The target is a DUF2147 domain-containing protein from Hyphomicrobiales, with the sequence: MNRRTSFLLAFPLAAAPGLAEASELAGVWARGDGKARVLVEQCGDDLCATNVWVRPGTRNERVGDTLVMDVDPVGPSRYEGRARDVRRGLTYSMEISLDGAAMETRGCILGKLICRSANWTSLN

The starting binder is an antibody Fv, its VH and VL chains each numbered sequentially: VH: EVQLVQSGAEVKKPGASVKVSCKASGYTFTRYKMHWVRQAPGQGLEWIGYIRLSRGSITYRRKFQGRVTMTADTSTSTVYMELSSLRSEDTAVYYCARAGKGINFRDYLDYWGQGTLVTVSS VL: DVQVTQSPSSLSASVGDRVTITCRSSQSVNRPGLPYLVSWYLHKPGKAPQLLIYETSNRASGVPDRFSGSGSGTDFTLTISSLQPEDFATYYCQQDYHGRVTFGQGTKVEIK

Structure prediction before any mutation:
């Protein structure tokens, strides 16, 4: 068969323990400031958070804006790694914590001298 | 100093299997992908696949799907590549190589093992 | 899989010459939001490959200034500004698509 993924669709690559951690980040999330909703999904070997809705009048954000996240589990419901804001060309460190339907993200640049946090609620 | 030290040369008969090891040191083992690449005599470099150690996820080049198995032992910082149903055209030098972490998230192979010659002959 | 094609397959040059090797990709956009980039390797018989250039234009640690990389879209170039005797080797370009690596077929550089 020419499609490896078809033959392996029943093969639970997604059921492997490491991939199970990534699945709890997947889905649609609303940012606590009410200005954006993102879809988080696997994109190659990374996760991509793509703006699927931006509140009208919001400056400096667009539907389709994408954050590529190279993050790994570092504990129960905790992830660390890097993220790239593609349109702005910025790469920063990323920390993610989940607590039920709540998510907190913390992004830092310049060796963690400048950090921003956001809270998110699952819309699943 | 990052080092990747591979197991020694092997001679195998057609239809057998070979398992090559690659012991890593000098960095946080689970934070990097490990790739496998081979070069047959007179040929170019050929990618086989990788393991992402942080999640245990594995991707094989389609050509090798079904014949290659990659595993790892985090307690010894060692990755393994096993190739089964060997044929004479599998004679090659096999390399492990670590993927670096660039700002654009492209995989590039910054450190390589010394190579393991696998010879398949009757 | 994305293919990359190198040109030329081989070349002969003298010490001090400027050498240019090209790499052409079958795609100009990888996945949404990440630029298409290539890396370059040097490989000598009996030795492991050595990274020269990563992400198109970044020189790897310890690589001499005479090596440089450039390009965008589908066309990428490795340049050796002044060829040295130790630069006799085969050079490979490499791309990845979601971690799946493809190498060019190689360019053998022979020193006259």
């Amino acid at each position: 068969m020419n499609r490896r993924t078809s033959f392996l669709l029943a093969f639970p690559l997604a059921a492997a323990p490491g991939l199970a951690e990534a699945s709890e980040l997947a889905g649609v999330w609303a940012r606590g400031d009410g200005k954006a909703r993102v879809l988080v999904e696997q994109c190659g070997d990374d996760l991509c958070a793509t703006n699927v809705w931006v509140r009208p009048g919001t400056r400096n954000e667009r539907v389709g804006d994408t954050l590529v996240m190279d993050v790994d589990p570092v504990g129960p419901s905790r992830y660390e790694g890097r993220a790239r804001d593609v349109r702005r060309g910025l790469t920063y460190s990323m920390e993610i914590s989940l607590d039920g339907a709540a998510m907190e993200t913390r992004g830092c640049i310049l060796g963690k001298l400048i950090c921003r946090s956001a809270n998110w609620t699952s819309l699943n | 100093e990052v080092q990747l030290v591979q197991s020694g040369a092997e001679v195998k008969k057609p239809g057998a299997s070979v398992k090559v090891s690659c012991k890593a040191s000098g960095y946080t083992f689970t934070r990097y992908k490990m790739h496998w690449v081979r070069q047959a005599p007179g040929q170019g470099l050929e990618w086989i696949g990788y393991i992402r150690l942080s999640r245990g996820s594995i991707t094989y080049r389609r050509k090798f799907q079904g014949r290659v198995t990659m595993t790892a032992d985090t307690s010894t910082s060692t990755v393994y590549m096993e190739l089964s149903s060997l044929r004479s055209e599998d004679t090659a030098v096999y390399y492990c190589a670590r993927a670096g972490k660039g700002i654009n998230f492209r995989d590039y192979l910054d450190y390589w093992g010394q190579g393991t010659l696998v010879t398949v002959s009757s | 899989d994305v293919q990359v094609t190198q040109s030329p397959s081989s070349l002969s040059a003298s010490v001090g010459d400027r050498v240019t090797i090209t790499c052409r990709s079958s795609q100009s956009v990888n996945r949404p939001g990440l630029p298409y980039l290539v890396s370059w390797y040097l490989h000598k018989p009996g030795k492991a490959p050595q990274l020269l250039i990563y992400e198109t234009s970044n020189r790897a640690s310890g690589v001499p200034d005479r090596f440089s990389g450039s390009g965008s879209g589908t066309d990428f170039t490795l340049t050796i500004s002044s060829l040295q005797p130790e630069d006799f080797a085969t050079y490979y370009c490499q791309q990845d698509y979601h971690g799946r690596v493809t190498f060019g077929q190689g360019t053998k550089v022979e020193i006259k």

All structures here are computer models, and all effects on binding are predicted from them rather than measured.

The first variant makes the change VH G102A in CDR-H3, adding a methyl group to a glycine whose backbone hydrogen-bonds to target R82. Predicted binding is weaker than for the starting design, so glycine stays. The model cannot place the variant reliably, which leaves its contacts unknown. One possibility is that the loop lies too close to the target here to admit even a small side chain.

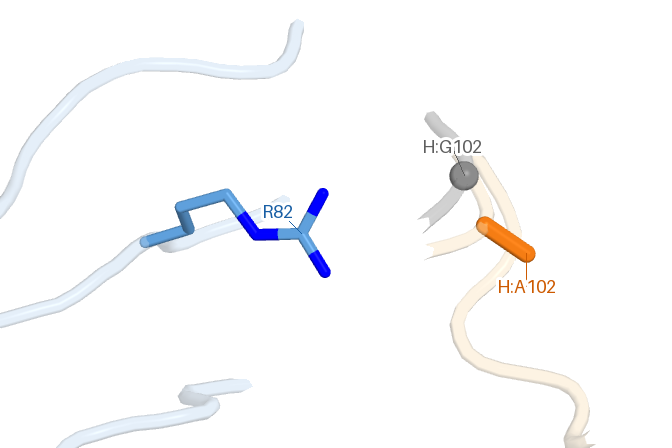
VH G102A is shown beside target R82, with the old residue in gray, the new one in orange and the target in blue. Only one of the repeated predictions is pictured each time, with dashes for its possible hydrogen bonds; a bond that most other predictions lack is treated as absent in the text.

VH G102Q gives the same glycine, the backbone partner of target R82, a flexible side chain that can form hydrogen bonds of its own. This variant ranks worse than the starting design and is set aside. No trustworthy arrangement of the complex emerges, and the amide apparently does not make up for the loss of glycine.

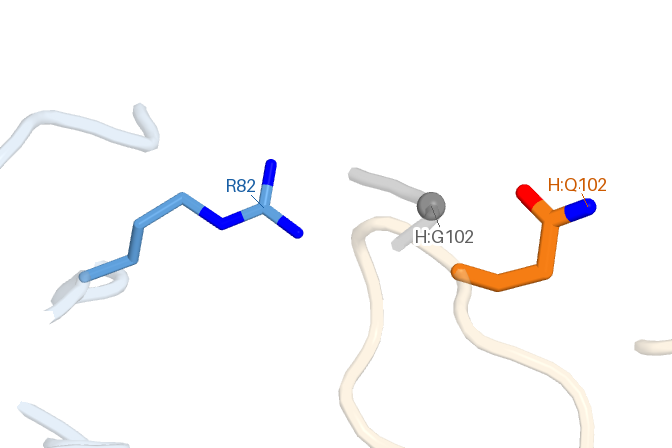
The site of VH G102Q is shown with target R82.

With VH G102F, an aromatic ring arrives at this backbone contact, and such rings can stack against arginines like target R82. The variant is inferior to the starting design by the score. Its binding geometry is too uncertain to show whether any stacking occurs, although the bulk of the ring is a plausible obstacle.

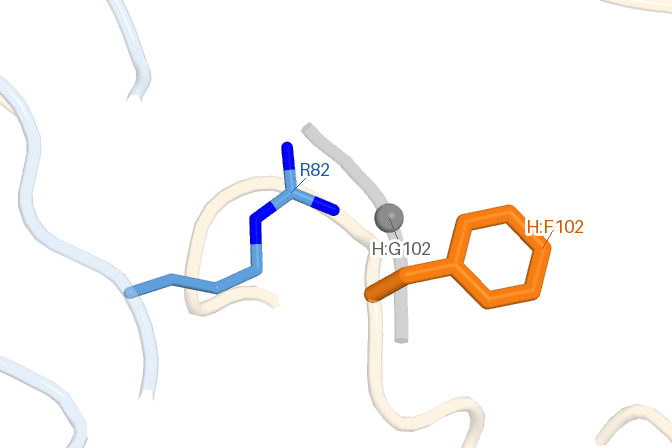
VH G102F is drawn near target R82, with the old binder superimposed on the new pose.

In CDR-H2, VH R55L replaces an arginine that forms a salt bridge with target D72 and hydrogen-bonds to the backbone of target D45 and V71. The result is weaker predicted binding, and the arginine is retained. The variant has no dependable modelled position. A leucine side chain can make none of those polar contacts, and in this design it seems that nothing compensates for them.

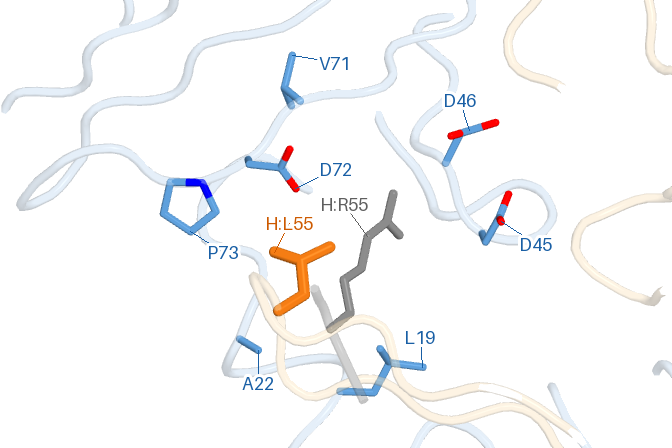
VH R55L is shown among target residues including D45, V71, D72 and P73.

VH G102L places a branched, nonpolar side chain where the CDR-H3 backbone meets target R82. It ranks worse than the starting design, again without a well-defined complex. Small, polar, aromatic and aliphatic replacements have now fared alike, which points to a need for glycine itself. Glycine fits tight spaces and adopts backbone angles that are costly for other residues, and either property could be what supports this hydrogen bond.

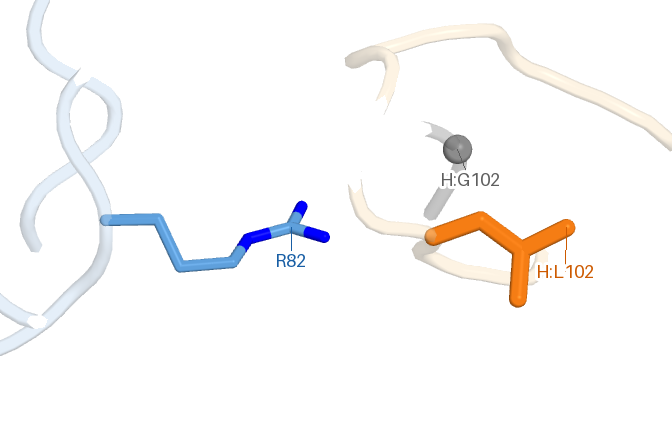
This close-up shows VH G102L and target R82.

The change VH R55Q puts a neutral amide in place of the arginine that reaches target D72 and the backbone of target D45 and V71. By the score it is inferior to the starting design. Its contacts cannot be read with confidence, but a side chain that can donate hydrogen bonds is seemingly not enough to stand in for arginine in this setting.

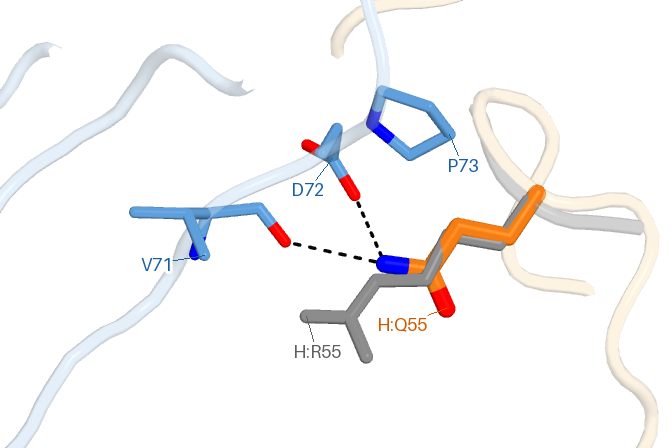
VH R55Q appears with target V71, D72 and P73, the old binder being overlaid on the new pose.

VH R52K alters a CDR-H2 arginine that rests against target D45, hydrogen-bonds to its backbone, and forms salt bridges with target D45, D46, D70 and D72. Predicted binding is essentially unchanged, and the starting design remains the best design so far. Lysine preserves the packing and the backbone hydrogen bond at target D45, but of the salt bridges only that with D70 survives. A long, positive side chain within this acidic cluster may matter more than the particular ion pairs it forms.

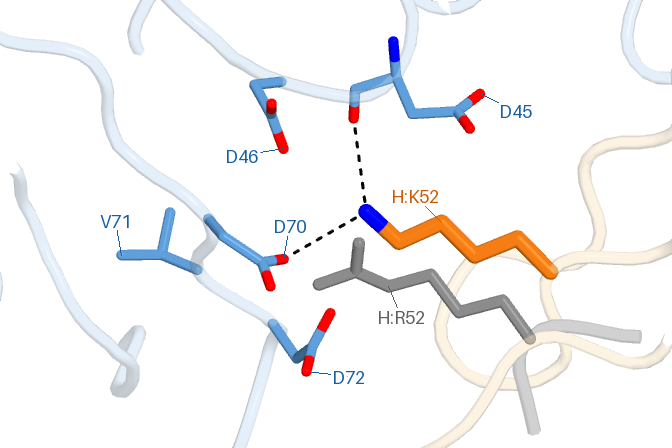
VH R52K is shown facing target D45, D46, D70, V71 and D72.

In VH R55N, a short amide takes over from the arginine paired with target D72 and bonded to the neighboring target backbone. The variant ranks worse and is not carried forward. As with leucine and glutamine, the model reaches no firm placement. Together these results suggest that the starting interface depends on the charge or reach of VH R55, though they cannot distinguish between the two.

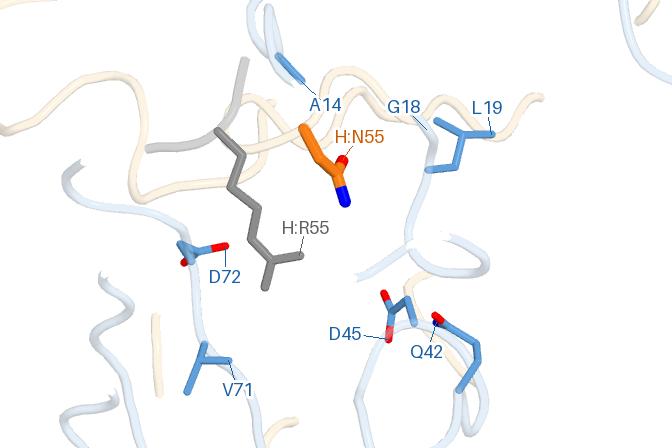
The view of VH R55N includes target Q42, D45, V71 and D72.

VH R52N shortens and neutralizes the arginine that lies among target D45, D46, D70 and D72. Predicted binding is weaker than for the starting design, and the modelled complex is too doubtful to interpret. The comparison with lysine is still useful. Since lysine is tolerated and asparagine is not, the position probably needs a positive charge on a side chain long enough to reach the aspartates.

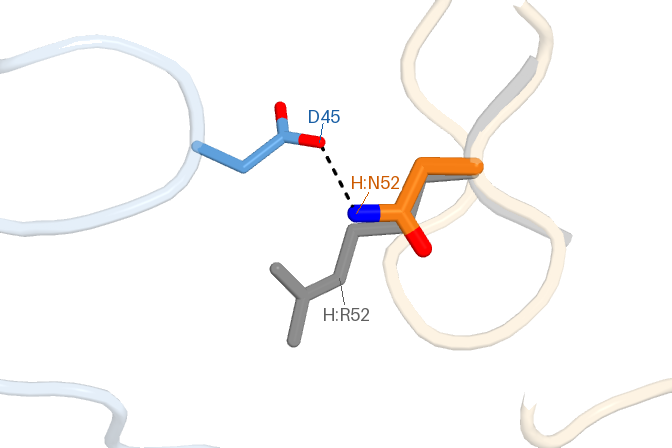
VH R52N is drawn with target D45, after the old binder is fitted onto the new pose.

The change VH F105D introduces a carboxylate in CDR-H3, where the phenylalanine ring lies against target V68, D70, R82, A83 and R84. This variant is inferior by the score and is dropped. No reliable contacts are available for it. Aspartate presumably gives up nonpolar packing, and it would bring a negative charge near target D70 at a site where shedding water could be costly.

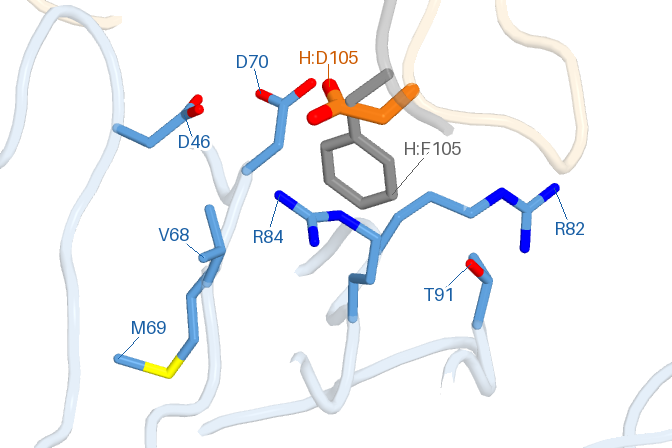
VH F105D is shown with nearby target residues, including V68, D70, R82, R84 and T91.

VH K101Y exchanges a CDR-H3 lysine that leans on target R82 for a neutral aromatic residue. It ranks worse than the starting design, which is still the best design so far. The model leaves the position of the variant unresolved. Loss of a positive charge near an acidic surface could be responsible, as could the fit of a rigid ring.

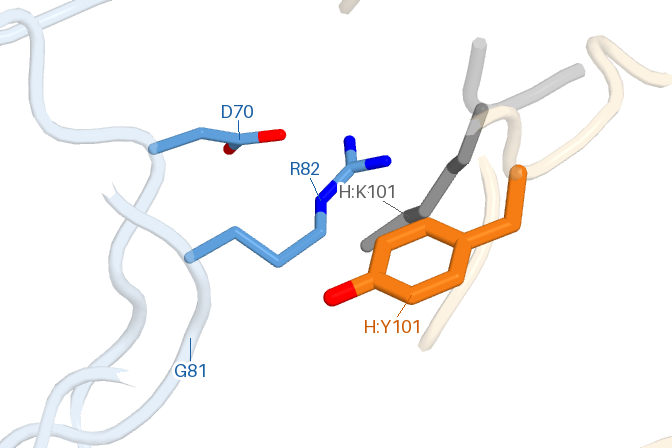
VH K101Y appears alongside target D70, G81 and R82.

VH F105L substitutes a smaller nonpolar side chain for the ring that covers target V68, D70, R82, A83 and R84. Predicted binding is stronger, and this variant becomes the best design so far. Leucine stays against target R82, A83 and R84 but no longer touches V68 or D70. The binder also shifts, so that VH Y50 gains a hydrogen bond to target D45, while VH R55 gains a salt bridge with that aspartate and contact with target P73. Unlike aspartate, leucine keeps the site hydrophobic, and its smaller size may let the rest of the interface settle more favorably.

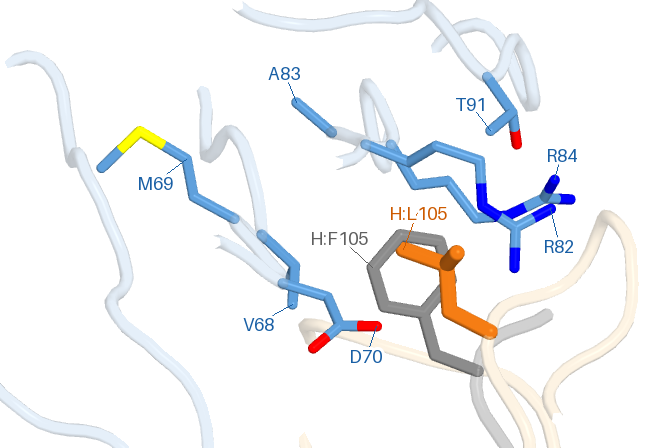
VH F105L is shown against target residues including V68, D70, R82, A83 and R84.

On this leucine-bearing design, VL H98G removes a CDR-L3 side chain. Here the histidine touches target C43 and G44, and hydrogen-bonds to target D46 and the backbone of C43. The variant ranks about level with the best design so far, so histidine is kept. Those contacts give way to a hydrogen bond between the backbones of the glycine and target D45, and the binder moves so that VH K33 presses against D45. The gains may roughly offset the losses.

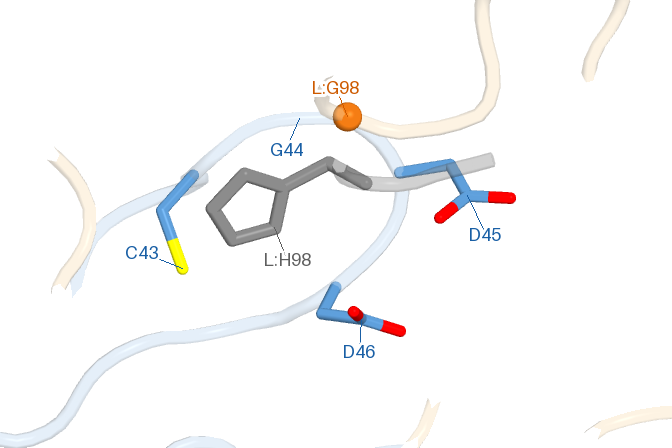
VL H98G is drawn beside target C43, G44, D45 and D46.

VH K101R trades one positive side chain for another. In the best design so far, the lysine forms salt bridges with target D46 and D70, lies against D70, and hydrogen-bonds through its backbone to target R82. Predicted binding is far stronger, and the change is carried forward with VH F105L. Arginine has the same partners as lysine, so the local contacts alone do not explain the size of the gain. The binder shifts, bringing VL P32 onto target C48 and T66, and also placing VH R106 near the like-charged target R84. The broad guanidinium group may engage the aspartates with better geometry than lysine, while supplying the charge that tyrosine lacks.

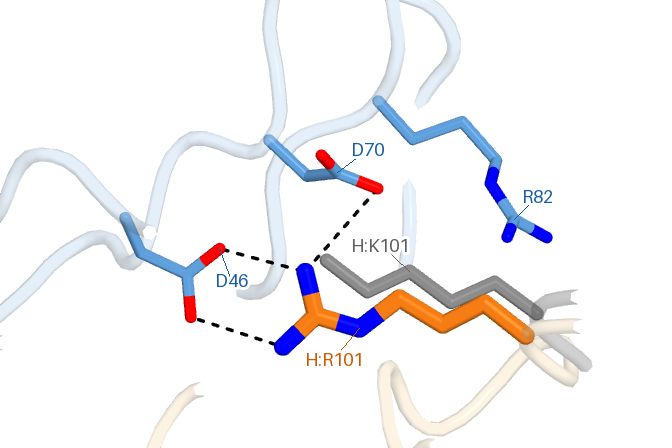
VH K101R is shown with target D46, D70 and R82.

In CDR-L1, VL P32Y replaces the proline that now touches target C48 and T66. The variant is superior by the score and becomes the best design so far. Tyrosine retains those contacts, extends to target C43 and hydrogen-bonds to target E41. Elsewhere, VH L105 regains a contact with target A83 that had lapsed, and VL L34 loses one with target V68. The likely advantage is that the ring covers more of these strands while its hydroxyl finds an acidic partner.

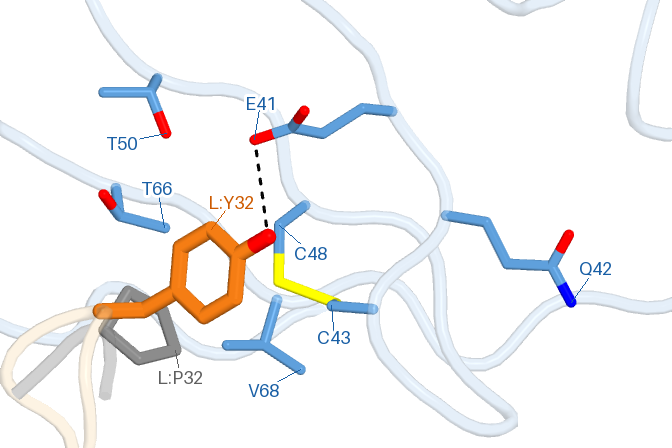
VL P32Y is shown among target residues including E41, C43, C48 and T66.

VH R55T puts a small, branched, polar residue in place of an arginine that, in the best design so far, pairs with target D72 and hydrogen-bonds to the backbone of target D45. Predicted binding is about the same, and arginine stays. Threonine instead touches target G18 and P73, while VH R52 picks up hydrogen bonds to the backbone of target D45 and V71. This handover may account for the tolerance. Because leucine, glutamine and asparagine were tried in the starting design, the difference could lie in threonine itself or in the altered interface around it.

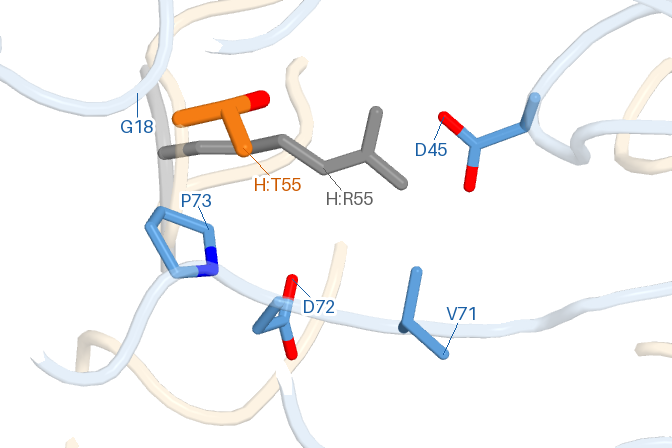
VH R55T is drawn with target G18, D45, V71, D72 and P73.

The best design overall combines VH K101R, VH F105L and VL P32Y. It ranks far better than the starting design, and its interface is modelled with confidence. Its sequence is: VH: EVQLVQSGAEVKKPGASVKVSCKASGYTFTRYKMHWVRQAPGQGLEWIGYIRLSRGSITYRRKFQGRVTMTADTSTSTVYMELSSLRSEDTAVYYCARAGRGINLRDYLDYWGQGTLVTVSS VL: DVQVTQSPSSLSASVGDRVTITCRSSQSVNRYGLPYLVSWYLHKPGKAPQLLIYETSNRASGVPDRFSGSGSGTDFTLTISSLQPEDFATYYCQQDYHGRVTFGQGTKVEIK

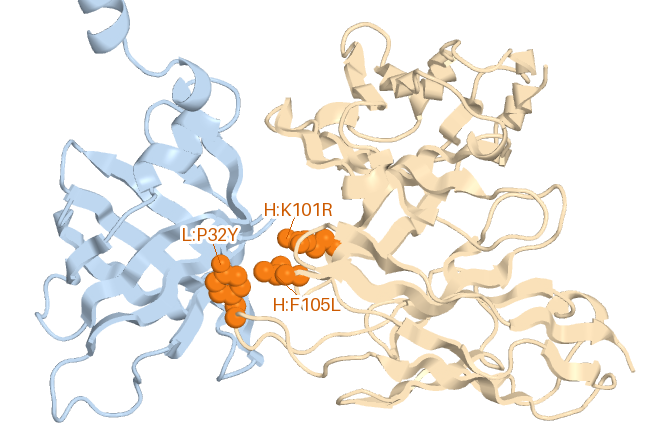
The whole final complex is shown with the target in pale blue, the binder in pale orange and the side chains that differ from the start as orange spheres.

Against this target, the predictions favor long, positive side chains directed at the acidic patch of D45, D46, D70 and D72. Arginine is strongly preferred to lysine at VH 101, whereas either serves at VH 52. VH K33, Y50 and S54 add polar contacts to the same patch, although no variant tests them. VH 55 is best left as arginine, with threonine an even alternative in the final design. Beside the charged patch, the predictions favor glycine at VH 102 for the backbone contact with target R82, a medium-sized nonpolar leucine at VH 105 against target R82, A83 and R84, and tyrosine at VL 32 to span target E41, C43, C48 and T66. VL 98 appears more forgiving, accepting histidine or glycine. The choices to avoid, by the same predictions, are a side chain at VH 102, aspartate at VH 105, tyrosine at VH 101, asparagine at VH 52 and, at least in the starting interface, leucine or an amide at VH 55.